# Editing a nanobody against a Spo0E family phosphatase

## How the starting design sits

The starting design is a 123-residue nanobody modelled against a helical Spo0E family aspartyl-phosphate phosphatase from Sulfobacillus. All structures and outcomes here come from computation, not experiment.

Target sequence: MMSPLKSVAEYHRAIERIRILQGVLDTLAKMKGNMDPDVLAVSQEIDLYIVRVQQYWQSQCQKGAM

Starting nanobody: QVQLVESGGGLVQAGGSLRLSCAASGAISSIKQMTWFRQAPGKEREFVAAVIWDDGSTTYLPSVKGRFTISRDNAKNTVYLQMSSLKPEDTAVYYCGGSSKPYDFRAEDYDYWGQGTQVTVSS

In silico complex, binder last:
Amino acid sequence: MMSPLKSVAEYHRAIERIRILQGVLDTLAKMKGNMDPDVLAVSQEIDLYIVRVQQYWQSQCQKGAM
Amino acid sequence: QVQLVESGGGLVQAGGSLRLSCAASGAISSIKQMTWFRQAPGKEREFVAAVIWDDGSTTYLPSVKGRFTISRDNAKNTVYLQMSSLKPEDTAVYYCGGSSKPYDFRAEDYDYWGQGTQVTVSS
């Protein structure tokens, strides 16, 4: 399990990582098919980063007047 | 105008290790990403591992993650692929590719290639 994002810098790196992994996913899915174990693993990794980003936003809303 | 030279392949028993090298020369400042691909007989070239040259970030095919490590030596303009816990399914010709675009994982988008180095893993 990935640790929570603690800073704006970590958040931006997580966003960039999602973009990278989406490129990998697109490439692997076209080549190997959507049910290939590598394709599924990349998709799962993307989902984990998305949860971290969502949790960061939730924590920022709880802290802030925003 | 970019030359890539792979080395380090060979025959190894399952569970063994090899270190591949890819030495880059020429107009290497145009390269933004260095990537290892592999091609088993009868299959297309498959992404294995990549490093973004500017920030050193790495990306791996999930089935090699934890077993393979890509790294770079900026002073030597060389990228390495350290392979451990090798399996027969890792048998392939391994190619080093260079891309002027970061985040490019499709072999058909690469213009710079090495000659390839054979890795054979016996059971």
């Amino acid at each position: 399990m990935m640790s929570p994002l603690k800073s704006v810098a970590e958040y931006h790196r997580a966003i960039e990582r999602i973009r990278i992994l989406q490129g990998v996913l697109d490439t692997l899915a076209k080549m190997k098919g959507n049910m290939d174990p590598d394709v599924l693993a990349v998709s799962q990794e993307i989902d984990l980063y998305i949860v971290r980003v969502q949790q960061y936003w939730q924590s920022q809303c709880q802290k802030g007047a925003m | 105008q970019v030359q890539l030279v792979e080395s380090g392949g060979g025959l190894v028993q399952a569970g063994g290790s090899l270190r591949l090298s890819c030495a880059a020369s020429g107009a290497i400042s145009s390269i933004k990403q260095m990537t290892w691909f592999r091609q088993a007989p009868g299959k297309e070239r498959e992404f294995v591992a990549a490093v973004i040259w500017d920030d050193g970030s790495t990306t791996y095919l999930p089935s090699v993650k934890g077993r393979f490590t890509i790294s770079r030596d900026n002073a030597k303009n060389t990228v390495y692929l350290q392979m451990s816990s090798l399996k027969p399914e890792d048998t392939a010709v391994y190619y080093c590719g260079g891309s002027s675009k970061p985040y490019d994982f499709r072999a058909e988008d690469y213009d710079y290639w090495g000659q390839g180095t054979q890795v054979t893993v016996s059971s």

Numbering is sequential along each chain, not by an antibody scheme, and all edits are to the binder.

In CDR3, Tyr103 hydrogen-bonds to the target's Glu16, Phe105 covers its Ile20, Gly23, Val24 and Thr27, and Arg106 leans on Thr27. In CDR2, Thr58 and Thr59 hydrogen-bond to the target's Arg17. Framework residues Leu61, Pro62 and Ser63 gather around the target's Asp38, while Glu46 forms a salt bridge with its Lys32. This design is the current lead until a variant outperforms it.

## The loops around target Ile20

My prediction is that p.Tyr103Phe with p.Phe105Tyr greatly weakens binding. One CDR3 ring loses the hydroxyl suited to bonding with target Glu16, and the other gains a hydroxyl over a largely nonpolar surface. No reliable pose emerges to show which matters.

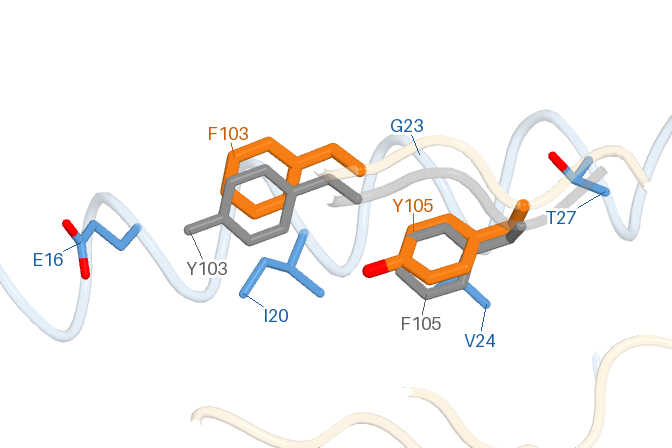
Edits p.Tyr103Phe and p.Phe105Tyr near target Glu16, Ile20 and Val24, with old side chains gray, new ones orange and target residues blue. Only one of the repeated predictions is pictured each time, with dashes for its possible hydrogen bonds; the text goes by what most predictions agree on, which may be fewer bonds.

With p.Ser57Trp, p.Thr59Ile and p.Pro102Lys, the binder is predicted to grip the target better. In CDR2, Ser57 had no lasting contact, whereas Trp57 lies against target Arg13, Arg17 and Ile20. Ile59 gives up the hydrogen bond to Arg17 but stays on Ile20, and CDR3 position 102 remains unengaged. Added nonpolar contact may explain the gain, though no edit is isolated. This variant becomes the current lead.

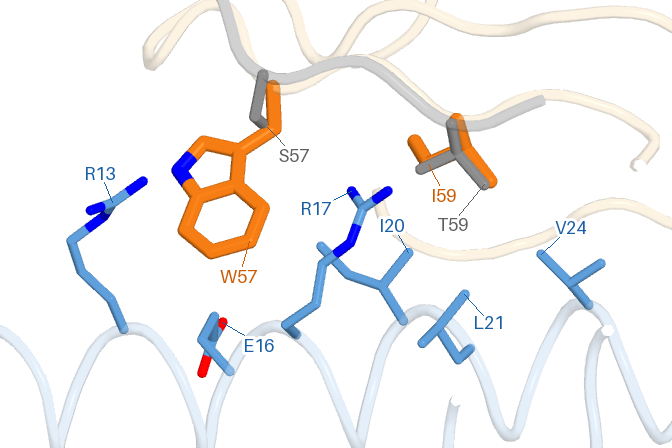
Edits p.Ser57Trp and p.Thr59Ile beside target Arg13, Arg17 and Ile20.

With p.Ile52Leu and p.Trp57Phe in CDR2, the modelled association seems to deteriorate. Leu52 newly reaches target Ile20, while the smaller ring at 57 trades Arg17 for Glu16. Binder Glu46 also leaves target Met31. These exchanges offer no clear cause, and the lead stays.

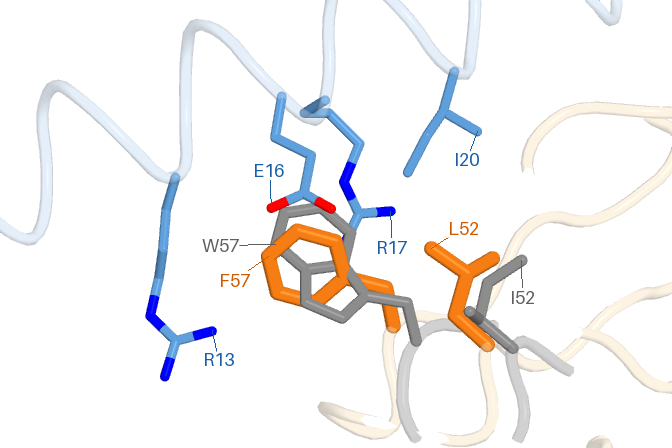
Edits p.Ile52Leu and p.Trp57Phe near target Glu16, Arg17 and Ile20.

If p.Thr58Ser and p.Tyr103His are engineered in, the target should find a largely unchanged partner, by prediction. Histidine preserves the hydrogen bond to target Glu16 and the contact with Ile20. Position 58 loses its backbone bond to target Arg17, but binder Asp55 pairs with that arginine, perhaps compensating. The lead is retained.

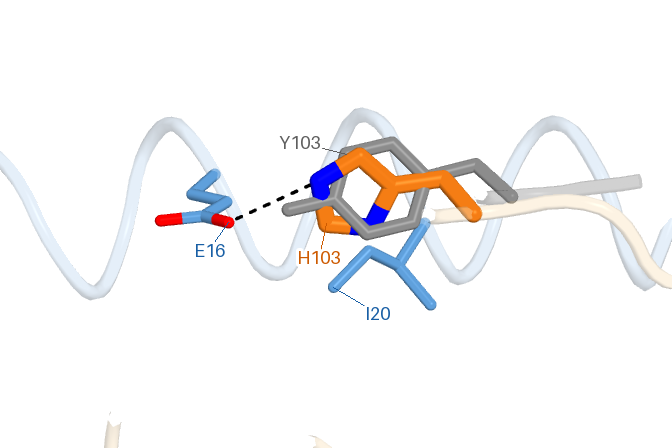
Edit p.Tyr103His beside target Glu16 and Ile20.

My expectation is that p.Thr58Asn with p.Tyr103Asn leaves binding about the same. Asp55 again pairs with target Arg17 as position 58 lets go. Asn103 touches Ile20 but no longer bonds to Glu16, suggesting that this hydrogen bond is dispensable. The lead stands.

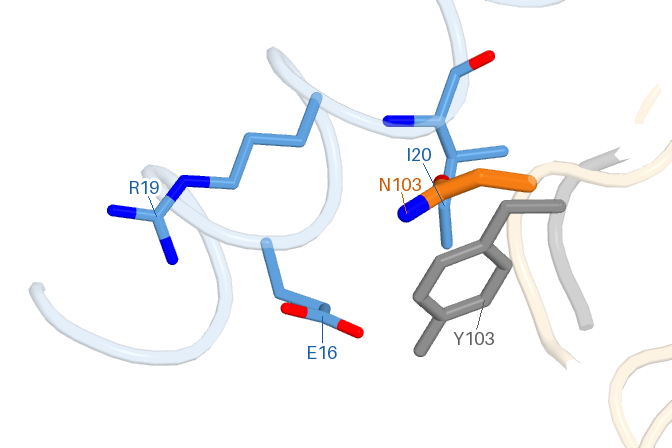
Edit p.Tyr103Asn near target Glu16, Arg19 and Ile20.

## From target Arg17 to Val24

With p.Ile59Asp and p.Phe105Ser, the binder is expected to grip about as well as the lead, which stays. Asp59 adds a salt bridge to target Arg17. Ser105 replaces the ring's broad coverage with hydrogen bonding to the target backbone at Ile20 and Val24. The pose shifts, and binder Glu46 separates from target Lys32, so polar gains may be balancing losses.

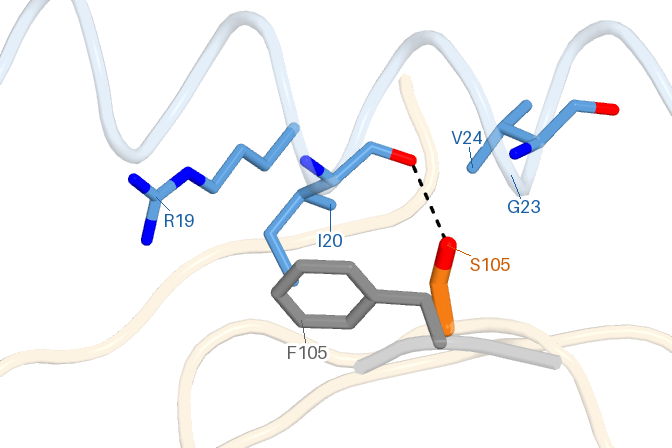
Edit p.Phe105Ser near target Ile20, Gly23 and Val24, with the old binder overlaid on the new pose.

With p.Tyr103Trp, p.Phe105Tyr and p.Arg106Leu in CDR3, the predicted association worsens. Trp103 reaches target Arg19 but loses the hydrogen bond to Glu16, and Tyr105 no longer touches Thr27. Leu106 keeps its own Thr27 contact and removes a positive charge near target Lys30, evidently without rescuing the set. The lead is unchanged.

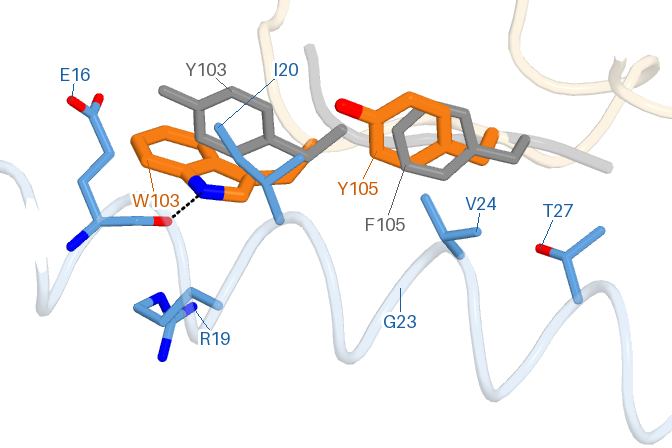
Edits p.Tyr103Trp and p.Phe105Tyr along target Glu16, Arg19, Ile20 and Val24.

If p.Trp57Asp and p.Phe105Ser are introduced, the target is predicted to find an equally tight partner. Asp57 swaps aromatic coverage for salt bridges with target Arg13 and Arg17, a natural charge match. Ser105 again bonds to the helix backbone in a shifted pose. The framework gains contact with target Met31 but loses some at Asp38, and the lead is kept.

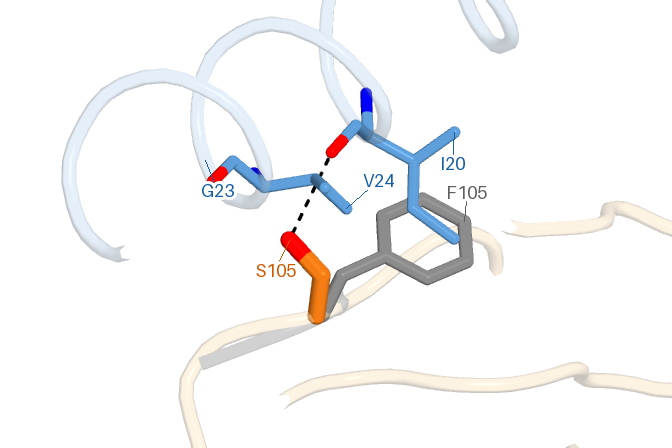
Edit p.Phe105Ser by target Ile20, Gly23 and Val24, with the previous binder superimposed on the new pose.

I expect p.Ile59Arg, p.Tyr103Ile and p.Phe105Ser together to weaken binding severely. Three side chains that lay on target Ile20 change at once, and no trustworthy pose remains. Arg59 might repel target Arg17, with which aspartate paired, but that is only an inference. The variant is dropped.

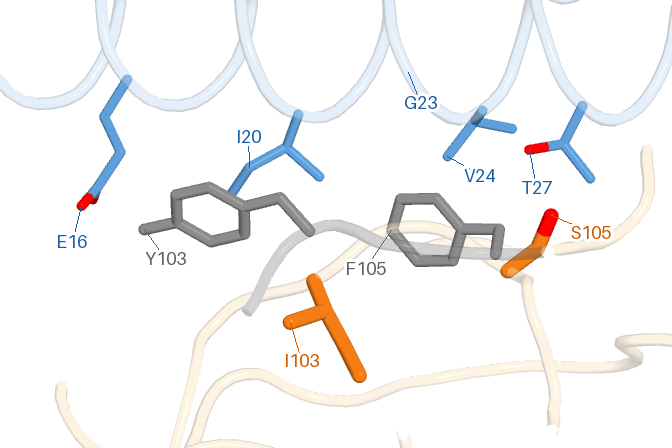
Edits p.Tyr103Ile and p.Phe105Ser near target Glu16, Ile20 and Val24.

With p.Trp57Gly and p.Tyr103Ile, the modelled binder grips the target worse. Glycine gives up all of the tryptophan's contacts, and Ile103 keeps target Ile20 but loses Glu16. Trimming both loops with nothing gained elsewhere may be the cost, and the lead stays.

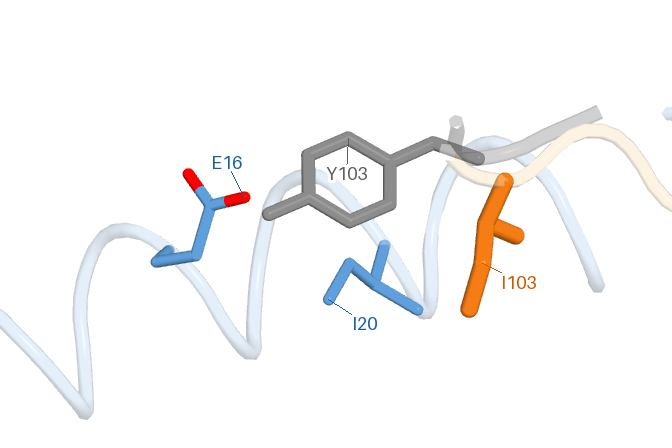
Edit p.Tyr103Ile next to target Glu16 and Ile20.

## CDR3 and the edge at target Thr27

With p.Lys102Tyr and p.Arg106Ser, the computed association seems to decline. Neither residue at 102 holds a steady contact. Ser106 removes the like charge near target Lys30 but only grazes Thr27, where arginine rested. The contacts do not settle which edit is responsible, and neither is kept.

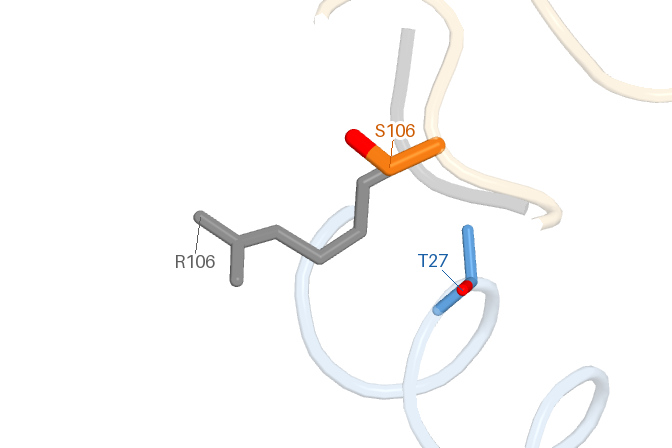
Edit p.Arg106Ser beside target Thr27.

If p.Trp57Ser, p.Tyr103Phe and p.Arg106Ser are built in, the target is expected to find much the same partner. Ser57 loses touch with the target and Ser106 nearly does, while Phe103 rests on Glu16 and Ile20 without a hydrogen bond. The contacts do not explain this tolerance, which cautions against crediting Trp57 alone for the earlier gain. The lead holds.

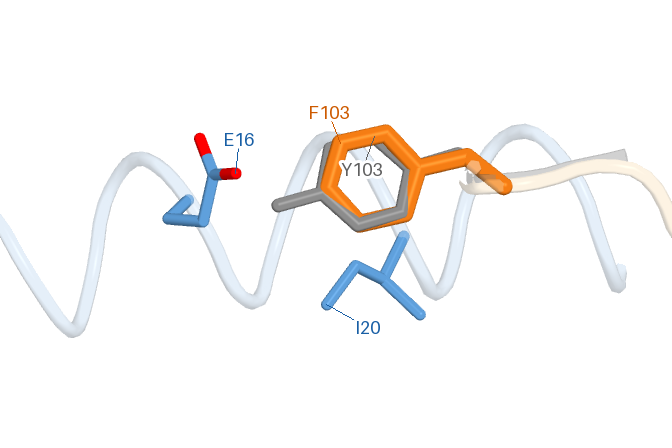
Edit p.Tyr103Phe against target Glu16 and Ile20.

My prediction is that p.Phe105Lys with p.Arg106Tyr weakens binding. Lys105 abandons the phenylalanine's patch and merely brushes target Arg19 and Gly23, while Tyr106 moves from Thr27 to Gly23 and Asp26. The pose shifts, bringing binder Asp54 near the like-charged target Glu16. A charged side chain probably suits this nonpolar patch poorly, and the lead stays.

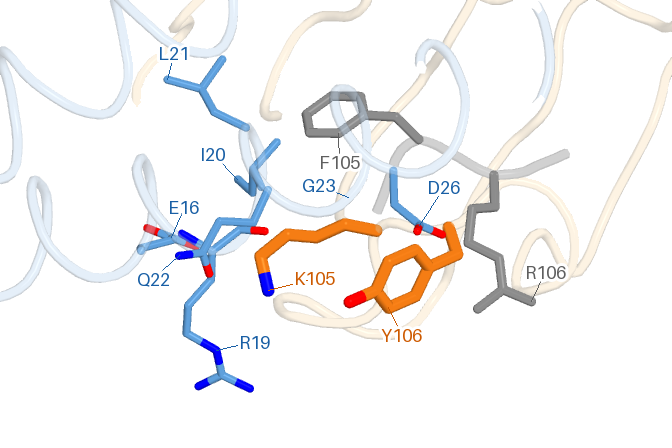
Edits p.Phe105Lys and p.Arg106Tyr near target Arg19, Gly23 and Asp26, with the old binder overlaid on the new pose.

With p.Tyr103Val, p.Phe105Val and p.Arg106Ser, the predicted grip is about the same. Coverage shrinks: Val103 keeps target Ile20, Val105 keeps Val24 and Thr27, and Ser106 scarcely reaches Thr27. Salt bridges from binder Asp55 to target Arg17 and from binder Lys102 to target Glu16 may make up the difference. The lead is retained.

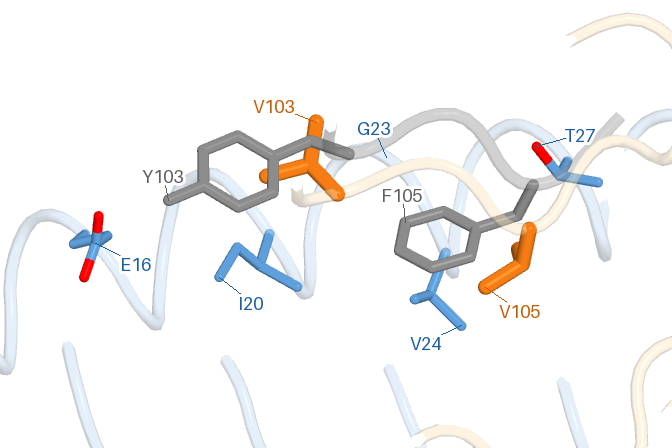
Edits p.Tyr103Val and p.Phe105Val along target Ile20, Val24 and Thr27.

With p.Trp57His and p.Phe105Leu, the modelled association deteriorates sharply. Both replaced rings lay on target Ile20, and the variant has no dependable pose. Since smaller residues were tolerated at each position in other combinations, size alone cannot explain this. The lead stands.

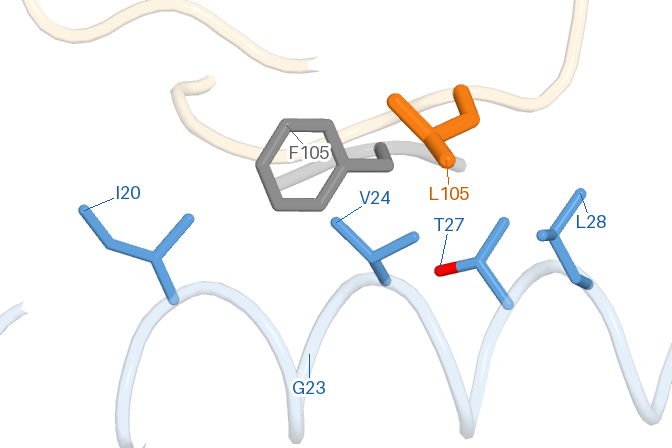
Edit p.Phe105Leu near target Ile20, Val24 and Leu28.

## The loops and their flanks

If p.Ile52Phe and p.Ser99Asn are engineered in, the target is predicted to find a tighter partner. Phe52 in CDR2 reaches target Ile20, which Ile52 did not steadily touch, while CDR3 position 99 stays unengaged. Binder Trp57 and Ile59 move onto target Leu21, giving up Arg13 and Ile20 respectively, and Asp55 takes over from Thr58 at target Arg17. Better nonpolar fit is a plausible reason, though the edits are not separated. This becomes the current lead.

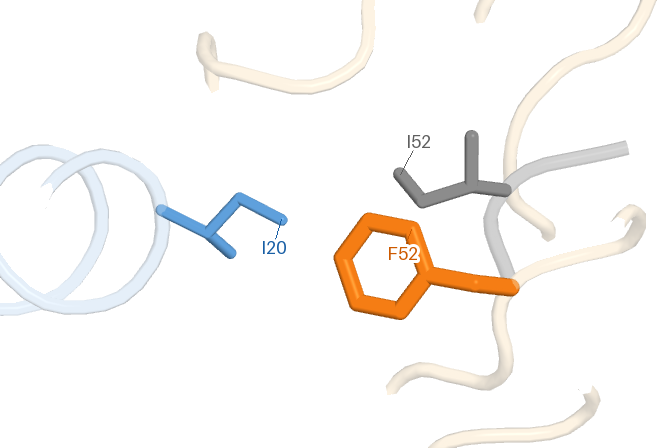
Edit p.Ile52Phe beside target Ile20.

I expect p.Ile59Val, p.Tyr103Ile and p.Phe105Tyr together to weaken binding greatly. Val59 loses target Val24 and hardly reaches Leu21, Ile103 cannot hydrogen-bond to Glu16, and Tyr105 retains only Val24. Binder Lys102 also loses its salt bridge to target Glu16, and Arg106 leaves Thr27. Both loops appear to loosen, and the variant is set aside.

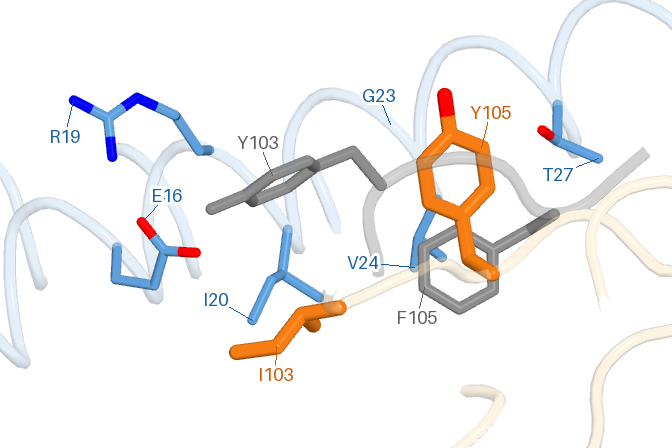
Edits p.Tyr103Ile and p.Phe105Tyr near target Glu16, Ile20 and Val24.

With p.Lys101Asn and p.Asp109Asn, the binder is predicted to grip better. Neither CDR3 position has a steady target contact before or after. Elsewhere, binder Phe47 gains target Val24 and Arg106 leaves Thr27. Removing two opposite charges might alter the loop's shape, but the contacts do not explain the gain. Both edits enter the current lead.

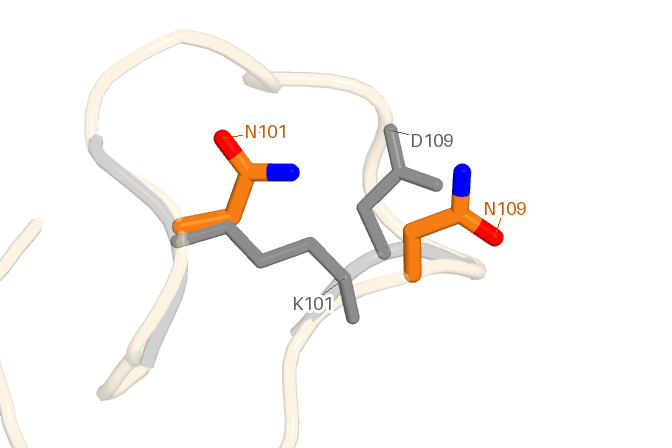
Edits p.Lys101Asn and p.Asp109Asn, with no target residue close enough to draw.

With p.Trp57Asn and p.Tyr103Phe, the computed association seems to hold. Asn57 only skims target Arg17, leaving Ile20 and Leu21, while Phe103 keeps its packing without the bond to Glu16. Binder Thr58 regains target Arg17 and Ile59 regains Ile20, perhaps compensating, although Asp55 nears the like-charged Glu16. The lead stays.

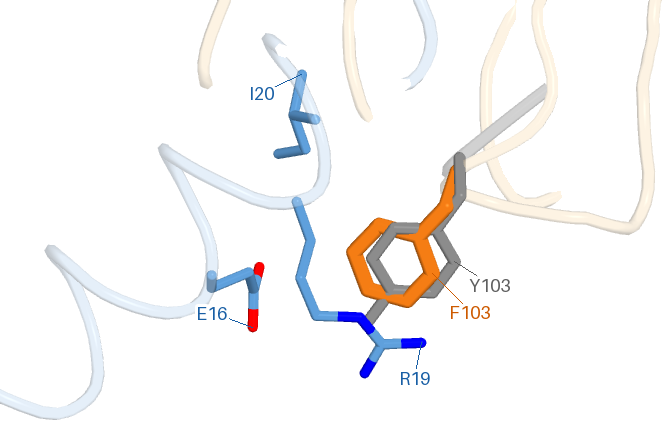
Edit p.Tyr103Phe against target Glu16, Arg19 and Ile20.

## The assembled interface

The best design carries p.Ile52Phe, p.Ser57Trp, p.Thr59Ile, p.Ser99Asn, p.Lys101Asn, p.Pro102Lys and p.Asp109Asn. It is predicted to bind far better than the start, with a confidently modelled interface.

Final nanobody: QVQLVESGGGLVQAGGSLRLSCAASGAISSIKQMTWFRQAPGKEREFVAAVFWDDGWTIYLPSVKGRFTISRDNAKNTVYLQMSSLKPEDTAVYYCGGNSNKYDFRAENYDYWGQGTQVTVSS

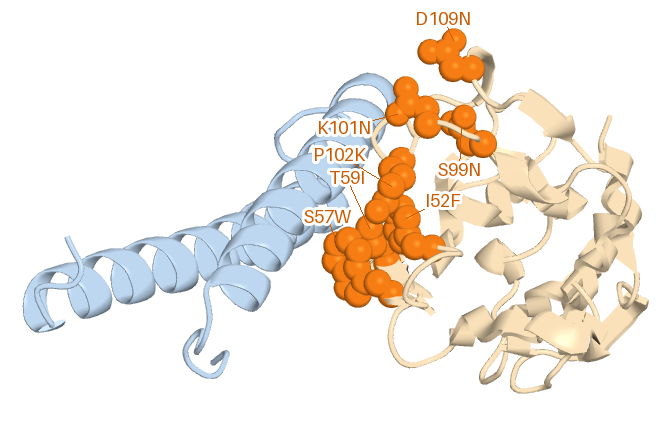
The final complex, with the target pale blue, the binder pale orange and side chains that differ from the start as orange spheres.

## What this target wants

The predictions favor nonpolar coverage of the target's Ile20, Leu21, Gly23 and Val24. Binder Phe52, Trp57, Tyr103 and Phe105 surround Ile20, Ile59 covers Leu21 and Val24, and Phe47 adds to Val24. Smaller residues at 57, 103 and 105 sometimes match the rings, but no variant carrying such a swap improves on its lead.

Around that patch, the models favor complementary charge: binder Asp55 at target Arg17, Lys102 at Glu16, and Glu46 at Lys32. The hydrogen bond from Tyr103 appears optional. Framework residues Leu61, Pro62 and Ser63 hold the region around target Asp38, though they are never edited. Asparagines at 99, 101 and 109 accompany gains without steady contacts of their own.

The predictions argue against tyrosine at 105 and isoleucine at 103, each of which fares worse in every combination tried. They also discourage positive charge at 59 or 105, and leucine at 105, on one variant each. Because edits always come in groups, these preferences are inferences about combinations and do not establish any single residue's effect.